Mutations in a nanobody designed against a Desulfobacter maturase-domain protein

The site poses a problem of mixed chemistry. Its helices and loops place aromatic rings among acidic, basic and neutral polar groups, so a binder must cover nonpolar surface while supplying partners for the polar atoms it buries. The target is a group II intron maturase-specific domain-containing protein from Desulfobacter, possibly a single domain of it, and the binder is a 112-residue nanobody. All structures and outcomes come from computational assessment of the interface, and none has been measured.

Target sequence: MRRSPRSGKWYPHTEPSKRSVERIKATVKRLTHRRRTPISVPNLIDEINYAIQGWSAYFHYKHSTKVLARVKWFTEERVRKHLCVRHKVRTRTNGYKRFSTDFLYNKLYLYRIPTYAKWKRA

Starting nanobody: EVQLVESGGGLVQAGGSLRLSCVASGITLSGRQLAWYRQPPGNERDWVATIYRGRTNYADSVKGRFTVSRDNAKNTLYLQMNSLEPEDTATYYCWDNNDEIWGQGTLVTVSS

Computed backbone of the complex, before any changes:
Amino acid sequence: MRRSPRSGKWYPHTEPSKRSVERIKATVKRLTHRRRTPISVPNLIDEINYAIQGWSAYFHYKHSTKVLARVKWFTEERVRKHLCVRHKVRTRTNGYKRFSTDFLYNKLYLYRIPTYAKWKRA
Amino acid sequence: EVQLVESGGGLVQAGGSLRLSCVASGITLSGRQLAWYRQPPGNERDWVATIYRGRTNYADSVKGRFTVSRDNAKNTLYLQMNSLEPEDTATYYCWDNNDEIWGQGTLVTVSS
Repeated sequence: MRRSPRSGKWYPHTEPSKRSVERIKATVKRLTHRRRTPISVPNLIDEINYAIQGWSAYFHYKHSTKVLARVKWFTEERVRKHLCVRHKVRTRTNGYKRFSTDFLYNKLYLYRIPTYAKWKRA
Repeated sequence: EVQLVESGGGLVQAGGSLRLSCVASGITLSGRQLAWYRQPPGNERDWVATIYRGRTNYADSVKGRFTVSRDNAKNTLYLQMNSLEPEDTATYYCWDNNDEIWGQGTLVTVSS
């Protein structure tokens, strides 16, 4: 985390450290463990959303896009894998068909870690 | 088309309160992840608060002073801002994480 307060205040201008990235990935992996299939999908998504939103809120998307994209992709893959195990979907192809990226975000309301140009000023 | 429209900004004395509104059209806010961000003059946008279903999360700088809420019947997101400080001066934006849509913003100026 990097200090650069303009009015003596904290601003989130820092890139995620390797350690911070490993910790959020470990959290997402723990939350999506196959042992957790008794947890309802809405509650599971809520826990994941809280973790990844809290983690990503302190990083400036302009300076962290590649790292944020890596965590975003990791989260998608872990959620998809968990759902596949939970629903006995055995092939990667069928997993992507049934639990598409649009399904994760638009049906399950997984938090979209901000990595797109829409976050940048014009 | 999907739109988010903020209102309720203005000039307020330090220690005062304001309530911001963000009215959505073209989407139903229920079940969505919604957030408030703010952009202080000459600075980048900073996260303020997030609401998802019944769960809320806040930036450390606003915890205990700001409250985010949602009225699904009115399709409106709110930000109640209490104990305002000059450092809260910014343009406030609502954000729909699911469709990645920004509102146009509402200016809040907090004077000493």

Numbering is sequential along each chain and follows no antibody scheme. In the starting model, the nanobody's CDR2 loop meets the target's helical residues Asp46, Asn49 and Gln53. CDR1 and CDR3 lie against the target loop containing Tyr109, Tyr111 and Arg112, while framework residues reach the target's Ala57, His60 and Trp119. Each trial mutates the working design, the best so far, and is compared with it.

Trial 1 makes R32T in CDR1, and predicted binding is improved. The binder's Arg32 only grazes target Tyr109, and the shorter threonine makes no lasting contact. Elsewhere, binder Trp102 gains a hydrogen bond to the backbone of target Trp119, and binder Asn98 loses one to the backbone of target Tyr105. This exchange does not clearly explain the gain. R32T enters the working design.

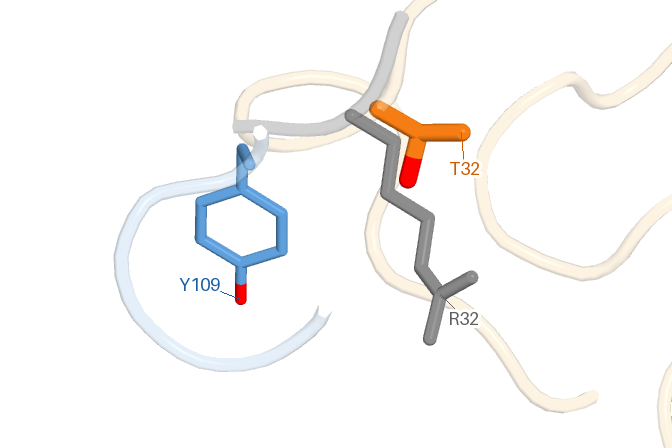
R32T near target Tyr109, with the old side chain in gray, the new one in orange and the target in blue. The close-ups each come from a single predicted structure, whose polar contacts are dashed; the text counts only contacts that most of the models share.

Trial 2, W95Y in CDR3, gives a large predicted loss. The binder's Trp95 packs against target Trp119, whereas the tyrosine variant cannot be placed reliably on the target. Tyrosine is still aromatic, but it is smaller and carries a hydroxyl, which suggests that this contact needs the broad surface of an indole. Trp95 stays.

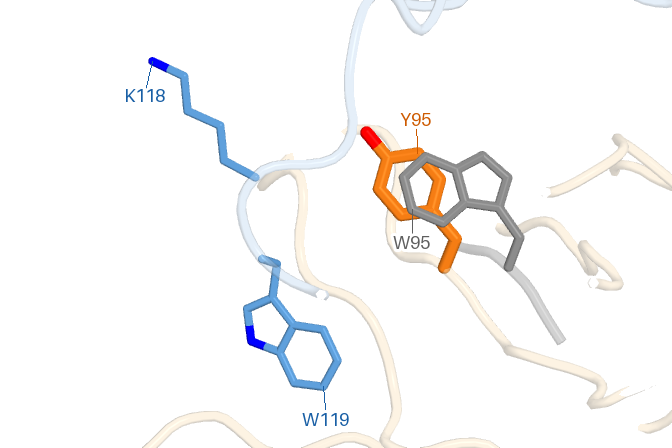
W95Y with target Lys118 and Trp119.

In trial 3, T50L in CDR2 is expected to reduce affinity. The binder's Thr50 both packs on target Gln53 and hydrogen-bonds to it, and with leucine the binding mode becomes uncertain. Leucine adds bulk and has no hydroxyl, so it probably crowds the glutamine amide without offering it a partner. The threonine is retained.

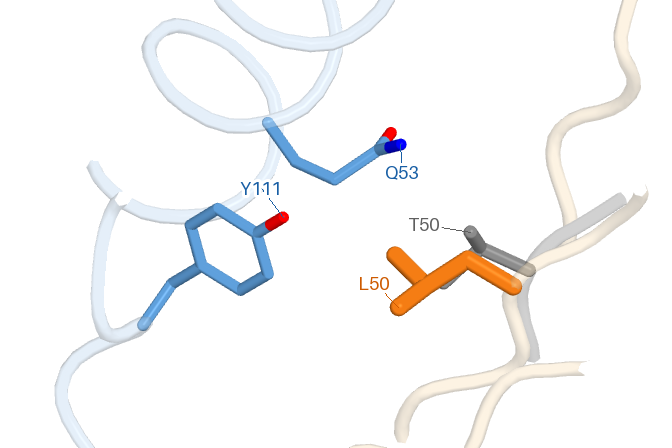
T50L with target Gln53 and Tyr111.

Trial 4 introduces E100G in CDR3 and ranks far lower. The binder's Glu100 lies against target Arg112 and Lys118, where a negative charge is a natural complement, although no salt bridge is modelled. Glycine removes both packing and charge and may also loosen the loop. No dependable complex is predicted, and the mutation is dropped.

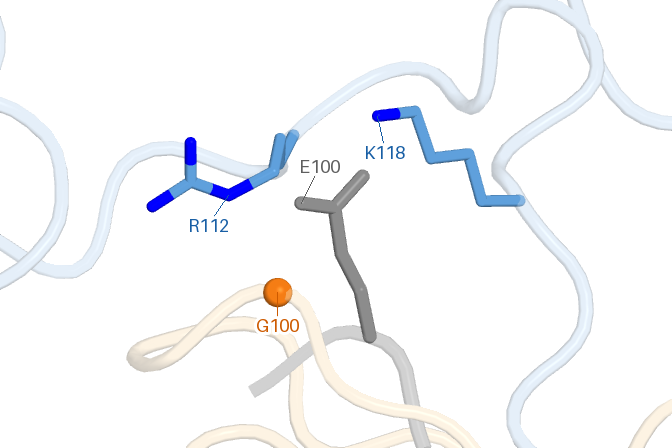
E100G with target Arg112 and Lys118.

With R53D in CDR2, trial 5, predicted binding is greatly reduced. The binder's Arg53 only brushes target Pro42, so its direct contacts say little about why the aspartate variant lacks a well-defined position. Target Asp46 is nearby, however, and the charge reversal plausibly turns attraction into repulsion. Arg53 remains.

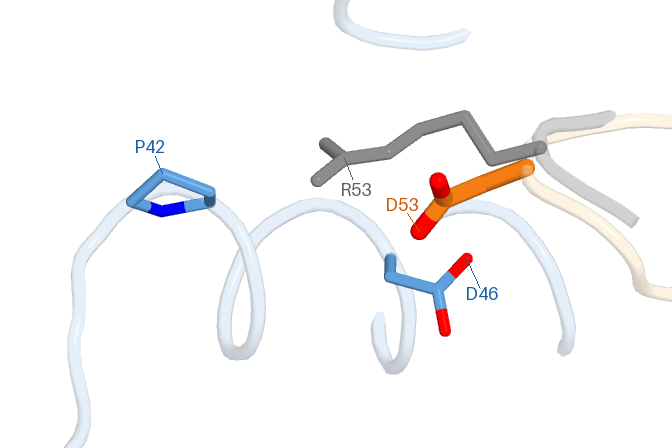
R53D, laid onto the earlier design's pose, with target Pro42 and Asp46.

Trial 6 combines G31K, Y52R, R53D and N98Y, and the result is a large predicted loss. Beforehand, binder Gly31 makes only glancing contact with target Tyr109, and binder Tyr52 packs on target Asp46 and Asn49. Binder Asn98 rests on target Tyr109 and hydrogen-bonds through its backbone to target Arg112. The variant yields no trustworthy arrangement. R53D is already damaging alone, so the other mutations cannot be judged here, and none is kept.

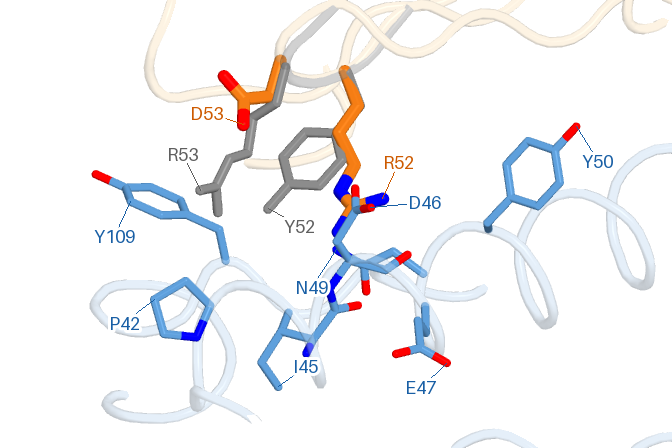
Y52R and R53D, laid onto the earlier design's pose, with target residues including Pro42, Asp46, Asn49 and Tyr50.

Trial 7 makes R53G, R55K, N97S and N98R, which together rank far lower. The binder's two CDR2 arginines have only marginal contacts, but its Asn97 packs on target Tyr111 and Arg112 and hydrogen-bonds to the Arg112 backbone. Serine may be too short to do the same, and an arginine at binder position 98 would bring like charge close to target Arg112. The variant's placement is unresolved and no single cause is isolated. The set is discarded.

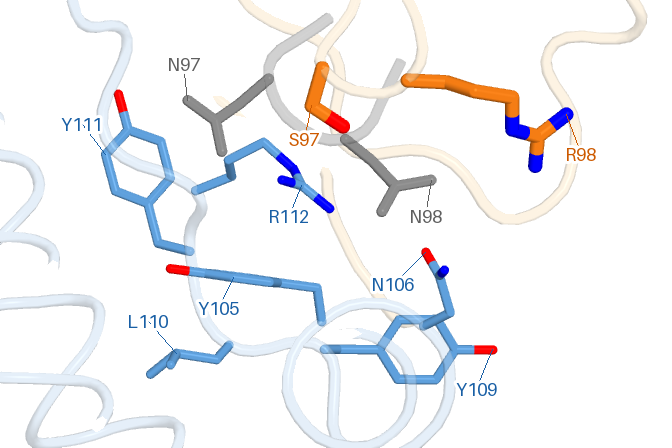
N97S and N98R with target residues including Tyr109, Tyr111 and Arg112.

E100R, in trial 8, is expected to reduce affinity sharply. It puts a positive side chain where the binder's glutamate meets target Arg112 and Lys118, and the complex is no longer modelled with confidence. Since neither tiny glycine nor long arginine substitutes for glutamate, the acidic group is probably what this basic patch favors. Glu100 is kept.

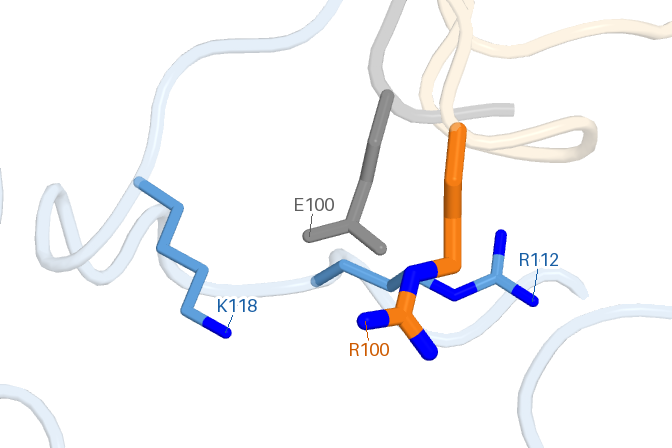
E100R with target Arg112 and Lys118.

Trial 9 brings together T50N, N57R, N97D and N98D, and predicted binding is much reduced. Binder Thr50 and Asn57 both hydrogen-bond to target Gln53, and Asn57 also packs on target Tyr50. In CDR3, the aspartates might seem suited to target Arg112, but the asparagines they replace make their hydrogen bonds through backbone atoms, and aspartate cannot donate to a backbone carbonyl as asparagine can. With two regions altered and no reliable structure, the cause remains open. The working design is unchanged.

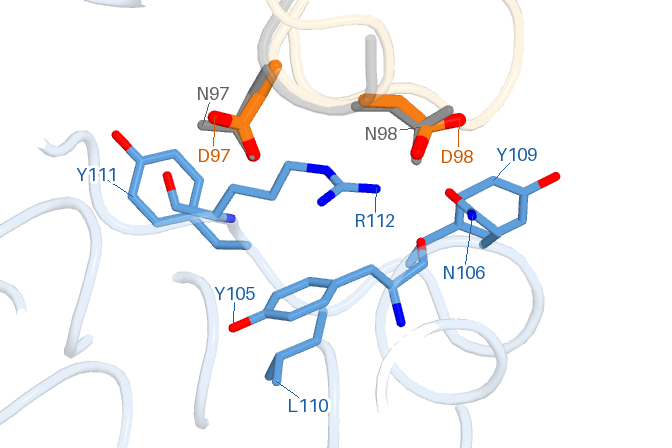
N97D and N98D, laid onto the earlier design's pose, with target residues including Tyr109, Tyr111 and Arg112.

Trial 10, G54T in CDR2, gives a predicted gain. The binder's Gly54 has no persistent contact, whereas threonine hydrogen-bonds to target Asp46, a likely source of the gain because a hydroxyl pairs well with a carboxylate. Binder Tyr52 also gives up packing on Asp46 and gains it on target Tyr50, and binder Gln33 gains hydrogen bonds to target Asn49 and the Tyr109 backbone. G54T is carried forward.

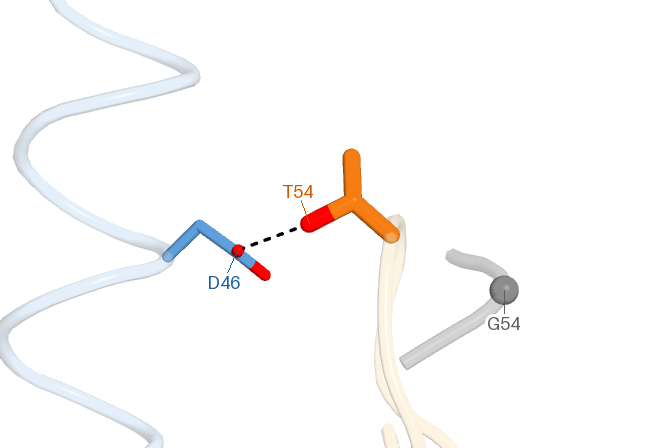
G54T with target Asp46.

In trial 11, R55K in CDR2 ranks higher. By this stage binder Arg55 forms a salt bridge with target Asp46 and packs on target Tyr50. Lysine keeps only the packing, but binder Arg53 now lies against Asp46 and takes over the salt bridge. The slimmer lysine may make room for a better ion pair from its neighbor. R55K joins the working design.

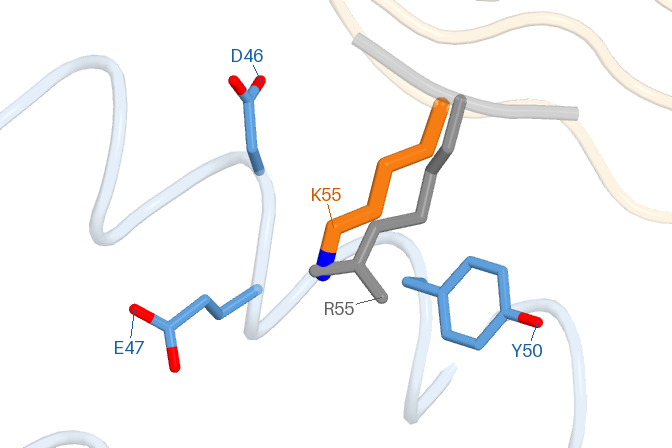
R55K with target Asp46, Glu47 and Tyr50.

Trial 12 makes N57G in CDR2, with a large predicted loss. Glycine removes the binder side chain that packs on target Tyr50 and hydrogen-bonds to target Gln53, and the nanobody's position becomes uncertain. Like T50L, this suggests that the target glutamine needs its polar partners, although added backbone flexibility could contribute. Asn57 stays.

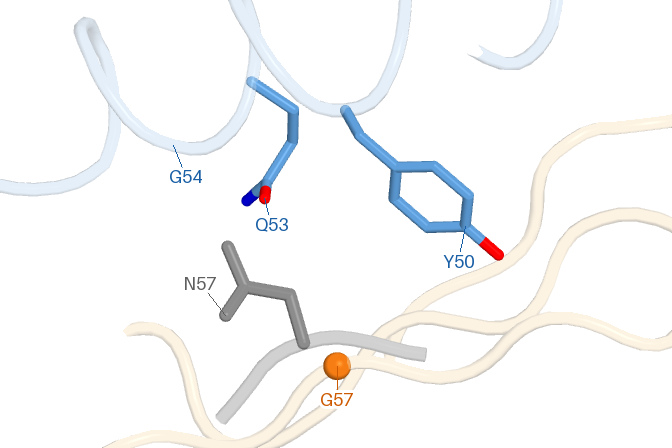
N57G with target Tyr50, Gln53 and Gly54.

With G31R in CDR1, trial 13, predicted binding is essentially unchanged. Where the binder's glycine scarcely reaches target Tyr109, arginine packs on it and hydrogen-bonds to the backbone of target Lys107. The cost of ordering and partly desolvating a long charged side chain may offset these contacts. The mutation is not adopted in this trial.

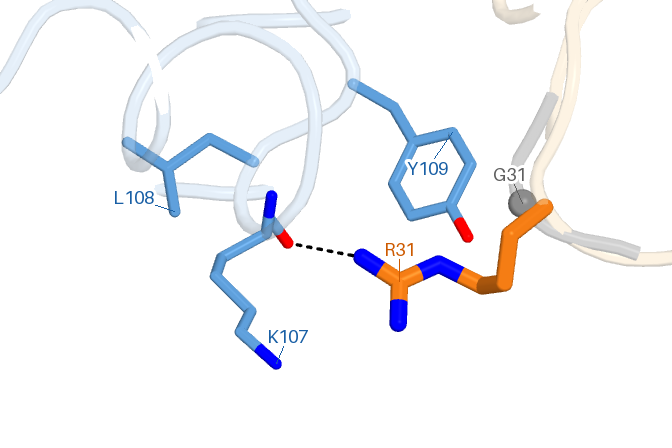
G31R with target Lys107, Leu108 and Tyr109.

Trial 14 combines G31R, T32K, Y52S and N98H, and the set is expected to enhance affinity. Binder Arg31 and Lys32 both pack on target Tyr109, which their predecessors hardly reach, and Arg31 also hydrogen-bonds to it. Binder His98 preserves the asparagine's packing on Tyr109 and its backbone hydrogen bond to target Arg112. Binder Ser52 gives up the tyrosine's contacts with target Asn49, Tyr50 and Gln53, while binder Thr54 and Lys55 gain packing on target Asp46. Fuller coverage of Tyr109 and a closer fit around Asp46 may outweigh the lost ring, but no single mutation can be credited. All four are carried forward.

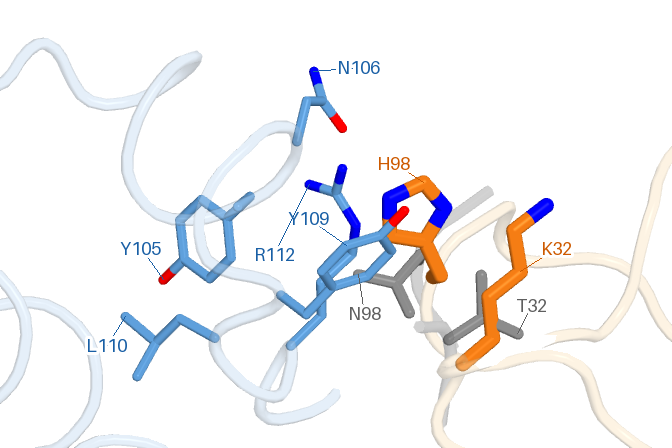
N98H and T32K with target residues including Tyr105, Tyr109 and Arg112.

Trial 15 applies R31G, S52Y, T54G and H98N and ranks far lower. These restore the starting residues, removing the binder side chains at 31 and 54 that engage target Tyr109 and Asp46, and no convincing complex results. Losing Thr54 is a plausible contributor given trial 10, but the reversions are not separated. None is retained.

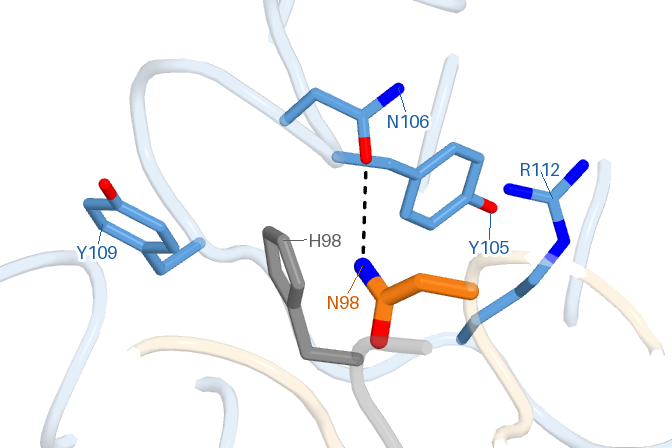
H98N with target Tyr105, Asn106, Tyr109 and Arg112.

In trial 16, T50W, N57Y, Y58L and N97R give a large predicted loss. Bulky aromatics replace the binder's compact partners for target Gln53, and arginine replaces its Asn97 beside target Arg112. The binder's Tyr58 has only slight contact with the target's own Tyr58. Crowding and charge repulsion are both possible, but the variant cannot be positioned with confidence, and it is set aside.

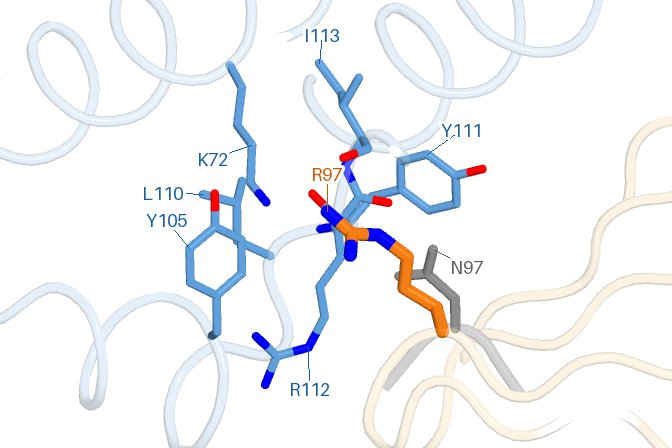
N97R, laid onto the earlier design's pose, with target residues including Leu110, Tyr111 and Arg112.

The best design overall comes from trial 14. It differs from the start by G31R, R32K, Y52S, G54T, R55K and N98H, ranks far higher, and has a confidently predicted interface.

Final nanobody: EVQLVESGGGLVQAGGSLRLSCVASGITLSRKQLAWYRQPPGNERDWVATISRTKTNYADSVKGRFTVSRDNAKNTLYLQMNSLEPEDTATYYCWDNHDEIWGQGTLVTVSS

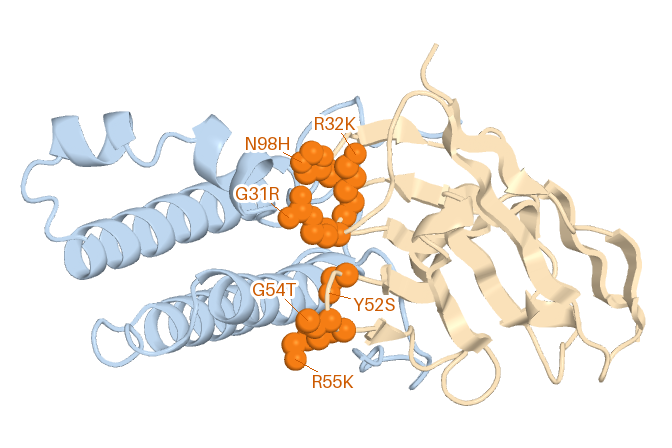
The whole final complex, with the target in pale blue, the binder in pale orange and the side chains that differ from the start as orange spheres.

On the target's helical side, the predictions favor positive and hydroxyl groups around Asp46, supplied by binder Arg53, Thr54 and Lys55, with the lysine also lying on target Tyr50. Target Gln53 is best served by compact hydrogen-bonding side chains, binder Thr50 and Asn57. In the target's loops, Trp119 is covered by the binder's aromatic Tyr37, Trp95 and Trp102, and Arg112 and Lys118 favor the acidic binder Glu100. Binder Gln33 and Asn97 pack on target Tyr111 and bond to the adjacent backbone, although neither is tested alone. Binder Arg31, Lys32 and His98 cover target Tyr109, an arrangement favored only as part of a set that includes Ser52.

The predictions argue against an acid at binder position 53, glycine or arginine at 100, leucine at 50, glycine at 57 and a smaller ring at 95. They also disfavor every combination tried that replaces binder Asn97. Overall, they favor preserving the existing polar and aromatic contacts while improving the fit around target Asp46 and, less certainly, Tyr109.